The starting design is a 94-residue helical minibinder set against a putative acetyltransferase from Boseongicola.

Target sequence: MNDVSIRAAESKDADAIRAVINAAYAVWSVTLPDLPNVASGVAEDIAAGRVWIATEREVTIGCLIGSVVLGRWHLANIAVAPDHGRRGVGQALMAFAVAQATMSGVDEMALATHRKMRGVIAFYKRLGWEVSGEDGNKVMMRRGIER

Starting binder: MLREMWKELFKAFLEIAKELGLSVDEETLERVKRIAEELLSNSKNESVIGKIFEILLQIFVDGGFEVDEVINEYERRLKGTPAGEFIKRRYWPV

Predicted structure:
């Protein structure tokens, strides 16, 4: 029995996506005031085809936002509901993002994160990402696409 | 709100281009303004700002500049503004 599936988000998913993002970032939104408002603009991102959701029994438990930007697949957001045991939902969403990037024909993926989110950076490093630069608290990372 | 974001993006574009030494001819500037006005007149969807921003970024990339460094310059100049928050949300995920 497959417990988790990933599909393109639809307009009806917007509230659930905002809830997952807000819950996933709650601990950092208080302590890291320079983080962006990640949940804003979800409706526009869905309409543009940049959003996918992970569901379990019809419940949204994670989301992925990204698209090709100037020749790279840019990962804008990856969020997992805090209480859904992080046993592979984040990895599944990342694998899906890598597949999307591969199909788009680009050679590289890009993201940026916060230097104080060390566990998130470690997660990305385990999945093949490397730090490519820093600017204040912003940490930029890159990942090649294997062919 | 979208027109305010456009005005801030365009001001930052001109400032960054001047600082980095990118020469942008008047025909290109007028074309960008025309495209932006057309997009803003036809939609209130924030995705219009994303399209405009990518057009501006492409001009820098065509001029040989690294896209992430240009994005970082925008974020610095637009800190605390609606346009700056839009850029951070789109290009600084966590």
């Amino acid at each position: 029995m497959n417990d988790v599936s990933i599909r393109a988000a639809e307009s009806k998913d917007a509230d659930a996506i905002r809830a997952v993002i807000n819950a996933a970032y709650a601990v950092w939104s208080v302590t890291l005031p320079d983080l962006p408002n990640v949940a804003s603009g979800v409706a526009e991102d869905i309409a543009a085809g940049r959003v996918w959701i992970a569901t379990e029994r019809e419940v949204t438990i994670g989301c992925l936002i990204g698209s090709v930007v100037l020749g790279r697949w840019h990962l804008a957001n990856i969020a997992v509901a805090p209480d859904h045991g992080r046993r592979g939902v984040g990895q599944a969403l990342m694998a899906f993002a890598v597949a999307q990037a591969t199909m788009s024909g680009v050679d590289e993926m890009a993201l940026a994160t916060h230097r104080k989110m060390r566990g998130v950076i470690a997660f990305y490093k385990r999945l093949g990402w490397e730090v490519s630069g820093e600017d204040g608290n912003k940490v930029m990372m890159r990942r090649g696409i294997e062919r | 709100m979208l027109r305010e974001m456009w005005k801030e993006l365009f001001k930052a574009f001109l400032e960054i281009a001047k600082e980095l030494g990118l020469s942008v001819d008047e025909e290109t500037l007028e074309r960008v303004k025309r495209i932006a006005e057309e997009l803003l007149s036809n939609s209130k969807n924030e995705s219009v700002i994303g399209k405009i921003f990518e057009i501006l970024l492409q001009i820098f990339v065509d001029g040989g500049f690294e896209v992430d460094e240009v994005i970082n310059e925008y974020e610095r100049r637009l800190k605390g503004t609606p346009a700056g928050e839009f850029i951070k949300r789109r290009y600084w995920p966590v």

The binder's third helix lies against target Glu44 and Leu70, while acidic residues in and just before its fourth helix pair with target Arg72, Lys138 and Arg142. Its fifth helix and tail run from the target loop around Pro36 to the strands carrying His74 and Thr113. All structures and binding outcomes here are computed predictions, with nothing measured. Each candidate is built from the best design so far, the incumbent, and compared with it.

With aspartate in place of Glu85, predicted binding would probably be unchanged. Glu85, in the fifth helix, only grazes target Pro36, and the shorter aspartate keeps the charge without holding any contact. There seems to be little at stake, and Glu85 stays.

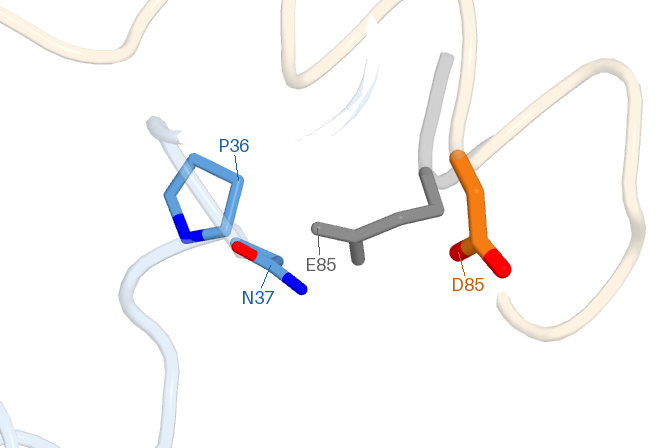
Aspartate in place of Glu85 near target Pro36 and Asn37, with the old side chain gray, the new one orange and target residues blue. Dashes in these pictures mark polar contacts in a single prediction; the text goes by what most predictions agree on, which may be fewer bonds.

The predicted outcome of tyrosine in place of Arg89, together with phenylalanine in place of Trp92, is a loss of binding. In the incumbent, Arg89 hydrogen-bonds to target Ser40 and forms a salt bridge with Asp45, while the tail's Trp92 hydrogen-bonds to the backbone of target Thr113. The candidate cannot be placed reliably on the target, so there are no new contacts to read and neither replacement can be blamed alone. Both are dropped.

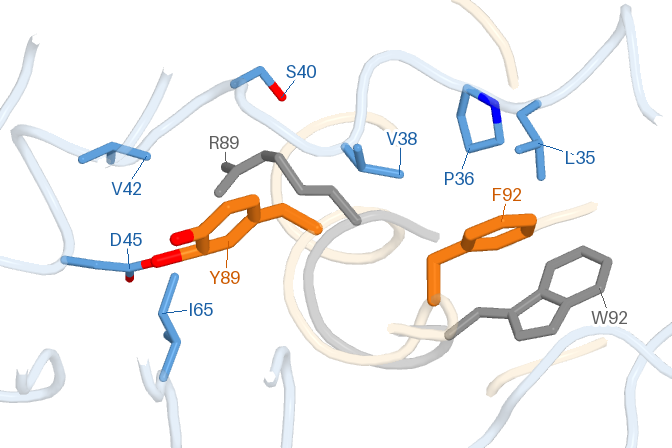
Tyrosine in place of Arg89 and phenylalanine in place of Trp92, with target residues including Pro36, Ser40 and Asp45.

With lysine in place of Gln58, tyrosine in place of Arg89 and glycine in place of Pro93, modelled affinity comes out ahead of the incumbent's. Lys58 rests on target Leu70 as the glutamine does. Tyr89 trades the salt bridge with target Asp45 for a hydrogen bond and lies against Val38, Ala39 and Gly41. Gly93 only brushes target Ala76, where proline sits snugly, and binder Val67 eases off target Leu70.

Tyr89 has now appeared in both a loss and a gain, so its company matters. Perhaps a more flexible tail helps the ring settle, but no replacement is isolated here. All three carry forward.

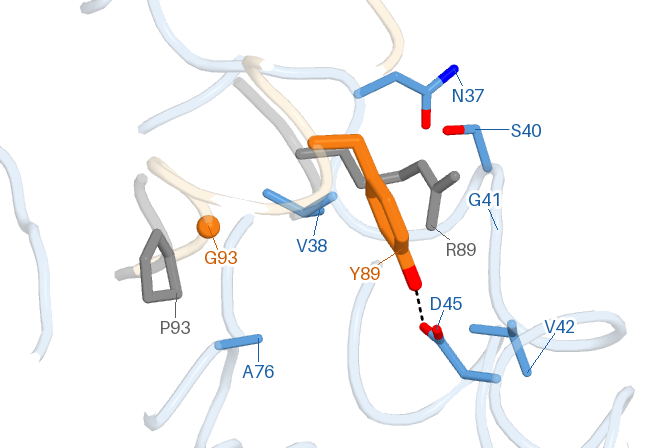
Tyrosine in place of Arg89 and glycine in place of Pro93, with target residues including Val38, Gly41, Asp45 and Ala76.

Let's talk about histidine in place of Tyr91, which is predicted to hurt binding. This fifth-helix tyrosine covers target Val69 and His74, whereas histidine offers only a backbone hydrogen bond to His74. The tail shifts too, with Trp92 gaining other contacts but losing its bond to target Thr113. The smaller, more polar ring probably covers this strand surface less well, and Tyr91 stays.

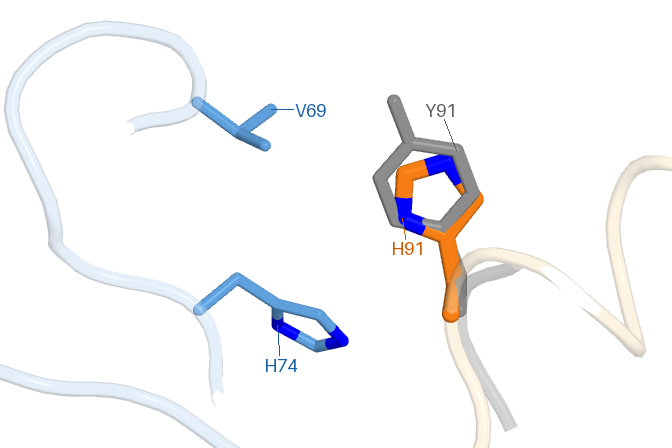
Histidine in place of Tyr91, beside target Val69 and His74.

The model suggests that lysine in place of Asn45, with aspartate in place of Tyr89, hinders recognition of the target. Binder loop position 45 just skims target Glu44 either way. Asp89 gives up the tyrosine's contacts and turns to target Asn37, and new backbone hydrogen bonds from binder residues 46 and 47 to target Glu44 do not make up the difference. Losing the ring and putting a negative charge near target Asp45 is a plausible cause. The incumbent stands.

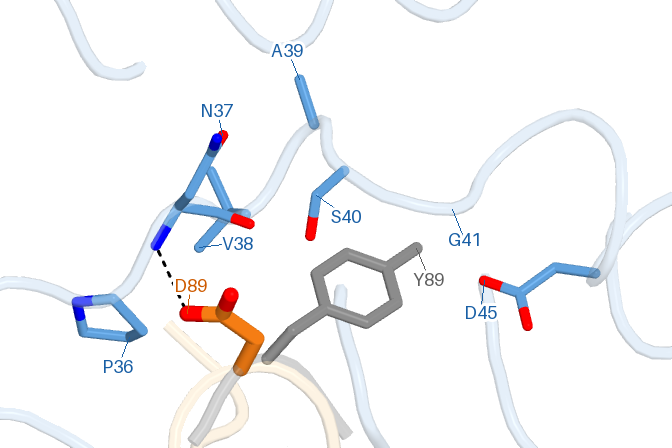
Aspartate in place of Tyr89, with target Pro36 through Gly41 and Asp45.

With serine in place of Glu66, aspartate in place of Lys88 and leucine in place of Tyr89, the binder is expected to bind far worse. Serine cannot reproduce Glu66's salt bridges to target Arg72 and Arg142. An aspartate side chain cannot donate Lys88's hydrogen bond to the backbone of target Asp34, and leucine has no hydroxyl for target Asp45. Any of these could matter, but the candidate has no dependable pose to check, and it is set aside.

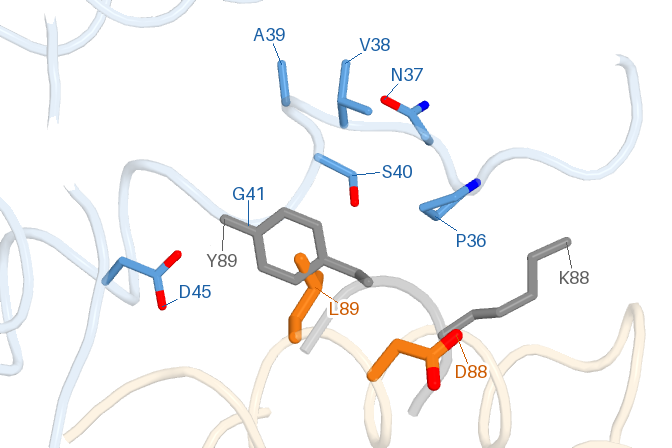
Leucine in place of Tyr89 and aspartate in place of Lys88, laid onto the earlier design's pose beside target Pro36 through Gly41 and Asp45.

If tryptophan were put in place of Val67 and glutamate in place of Asn72, predicted binding would be severely compromised. Both sit in the fourth helix, where Val67 lightly touches target Leu70 and Arg72, and binder Asn72 hydrogen-bonds to target Asp135 and Lys138. The candidate's placement is uncertain, so crowding by tryptophan and repulsion between glutamate and Asp135 are only guesses. Neither replacement is kept.

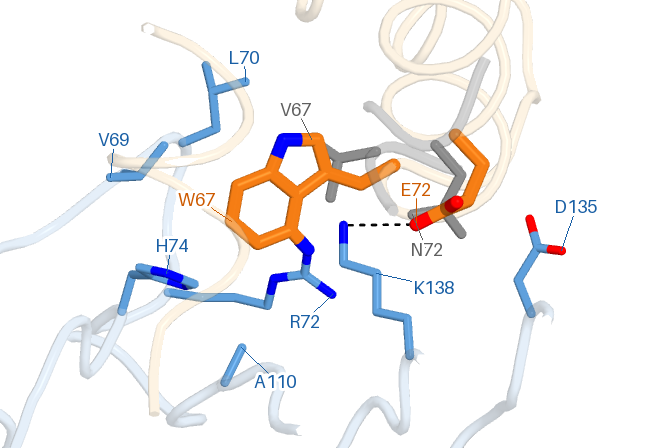
Glutamate in place of Asn72 and tryptophan in place of Val67, with target residues including Leu70, Arg72, Asp135 and Lys138.

The computed outcome of asparagine in place of Ser47 is improved engagement of the target. This third-helix serine has no lasting partner. Asparagine rests against target Glu44 and hydrogen-bonds both to its backbone and to target Arg50. An amide reaches farther than a hydroxyl and has separate donor and acceptor groups, which likely suits this pair. Asn47 joins the incumbent.

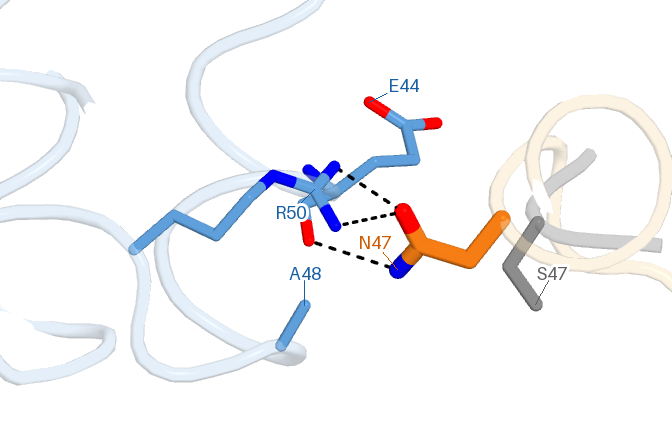
Asparagine in place of Ser47, with target Glu44, Ala48 and Arg50.

With arginine in place of Lys88, predicted affinity comes out about even. Arginine keeps the hydrogen bond to the backbone of target Asp34 but loses the packing against Pro36, while binder Arg90 gains a salt bridge to target Asp45. These shifts may cancel, with either long, basic side chain serving as the donor. Lys88 remains.

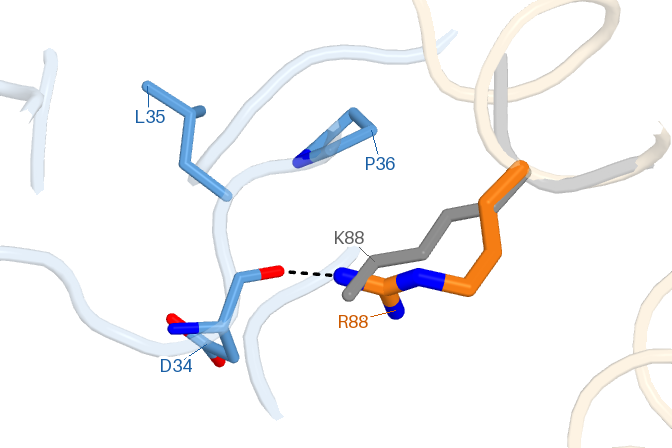
Arginine in place of Lys88, with target Asp34, Leu35 and Pro36.

Now take leucine in place of Glu46 with aspartate in place of Glu66, a pair predicted to help binding. Glu46, in the third helix, holds a negative charge close to target Glu44, and leucine lies against that residue with no charge at all. The shorter Asp66 keeps the salt bridge to target Arg142 but loses the one to Arg72. Relief of repulsion is the likelier explanation, although the two are not tested separately. Both carry forward.

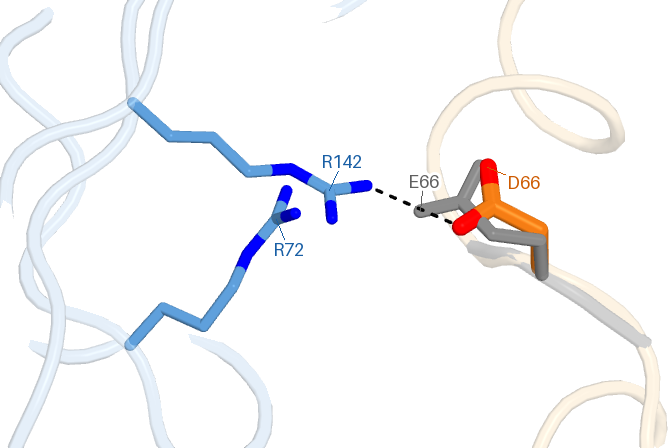
Aspartate in place of Glu66, with target Arg72 and Arg142.

Modelling suggests that threonine in place of Asn72, with methionine in place of Tyr91, greatly hinders recognition. Thr72 still hydrogen-bonds to target Lys138 but no longer to Asp135. Met91 touches target His74 but leaves Val69 uncovered. The hydrogen bonds from binder Arg90 to target His74 and from binder Trp92 to target Thr113 also go. This resembles the histidine candidate and hints that Tyr91 helps position the tail, though threonine may share the blame. The incumbent holds.

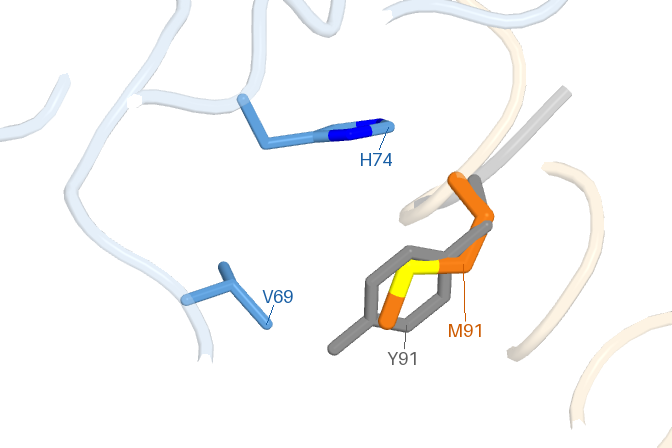
Methionine in place of Tyr91, with target Val69 and His74.

With glutamate in place of Arg31, the binder is expected to bind better. Neither residue makes a persistent contact with the target from this spot in the second helix, so the contacts do not explain the gain. The charge reversal might act on the binder's own fold or its overall electrostatics. Glu31 is kept.

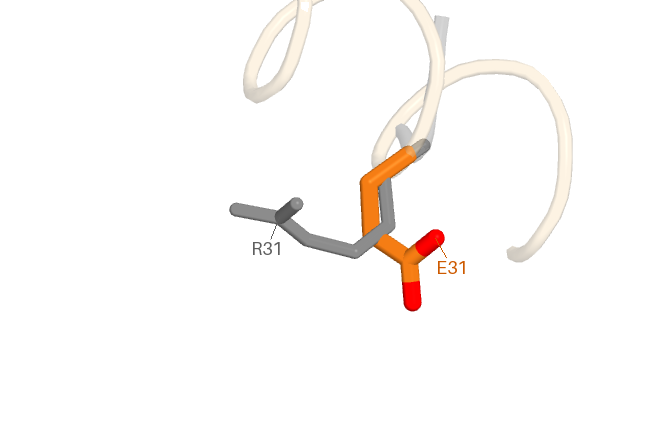
Glutamate in place of Arg31, with no target residue close enough to draw.

If the binder had arginine in place of Lys58, threonine in place of Ile71 and lysine in place of Arg90, computed binding would fall sharply. Locally, little looks amiss. Position 58 still rests on target Leu70, and position 71 still grazes target Lys138. Lys90 keeps the backbone bond to target His74, stays near the like-charged Arg50 and even adds a salt bridge to Asp45. However, binder Trp92 loses its packing on target Ala112 and its bond to Thr113, so a displaced tail may outweigh the new ion pair. None of the three is kept.

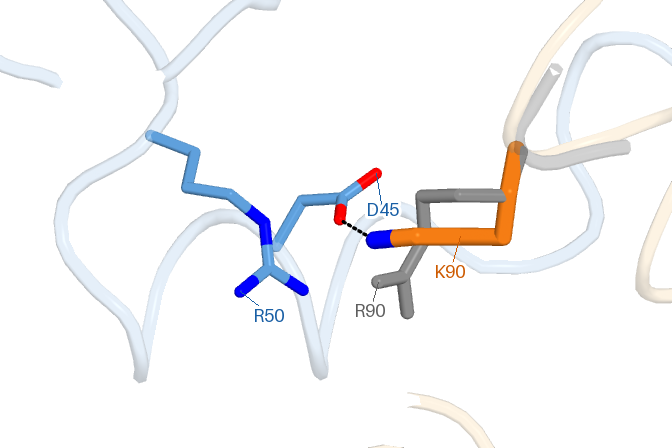
Lysine in place of Arg90, with target Asp45 and Arg50.

The predicted outcome of aspartate in place of Glu54 is a large loss of engagement. In the incumbent, this third-helix glutamate lies against target Val69. Aspartate, one methylene shorter, hardly reaches Val69 or Leu70, and a new backbone bond between binder Val94 and target Ala76 does not compensate. Since the charge is unchanged, reach probably matters, and aspartate's poorer fit to helices may add to the cost. Glu54 stays.

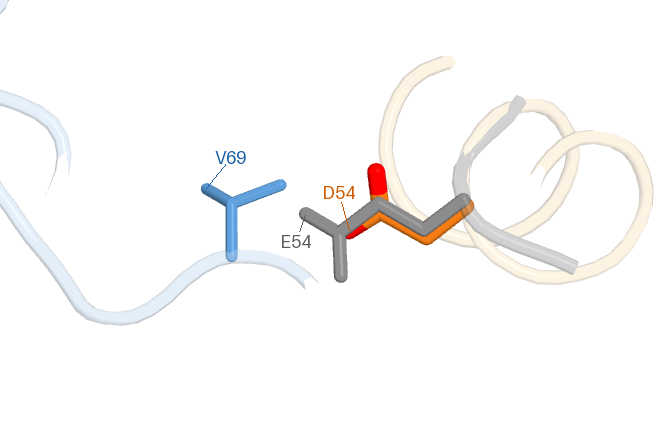
Aspartate in place of Glu54, beside target Val69.

With phenylalanine in place of Trp92, modelled affinity comes out roughly level. Phenylalanine loses the hydrogen bond to target Thr113 and the contacts with Asp34, Ala112 and Asn137, but it still lies against Thr113 and Lys138 and picks up His114. A smaller aromatic ring apparently suffices here, so losing that hydrogen bond is unlikely to explain the earlier setbacks alone. The same replacement fares worse alongside Tyr89 in the starting design, which suggests that its effect depends on the surrounding sequence. Trp92 is retained.

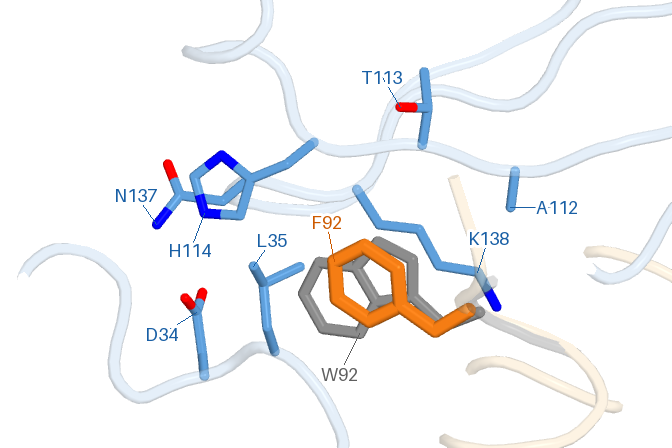
Phenylalanine in place of Trp92, with target residues including Ala112, Thr113, His114 and Lys138.

The best design overall is: MLREMWKELFKAFLEIAKELGLSVDEETLEEVKRIAEELLSNSKNLNVIGKIFEILLKIFVDGGFDVDEVINEYERRLKGTPAGEFIKYRYWGV

It differs from the start by Glu31, Leu46, Asn47, Lys58, Asp66, Tyr89 and Gly93. It is predicted to bind far better, with a confidently modelled interface.

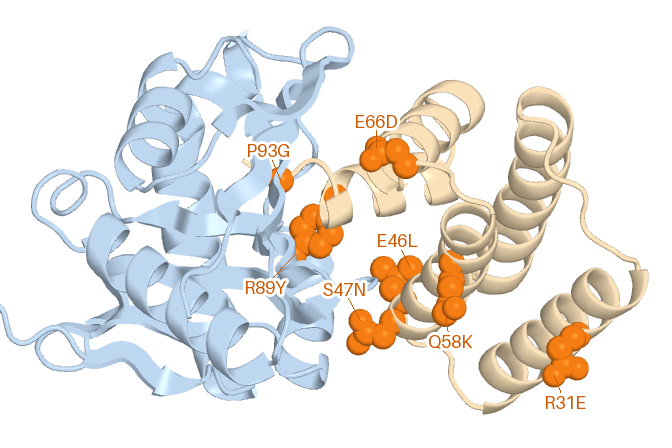
The whole final complex, with the target pale blue, the binder pale orange and side chains that differ from the start as orange spheres.

For this target, the predictions favor aromatic residues near the binder's C-terminus: tyrosine at 89 against target Val38, Gly41 and Asp45, tyrosine at 91 over target Val69 and His74, and tryptophan or, in the improved background, phenylalanine at 92 beside target Thr113. They also favor lysine or arginine at 88 for the backbone of target Asp34, the full length of glutamate at 54 for target Val69, and asparagine at 47 linking target Glu44 and Arg50. Glutamate at 31 helps for reasons the interface does not show.

With less direct support, they favor an uncharged residue at 46, asparagine at 72 between target Asp135 and Lys138, and acids at 66, 68 and 75 facing the target's basic patch. The clearest things to avoid are shortening Glu54 and giving up Tyr91. Acids at 72, 88 or 89 and lysine at 90 also deserve caution, though each appears only alongside other replacements in candidates predicted to bind worse.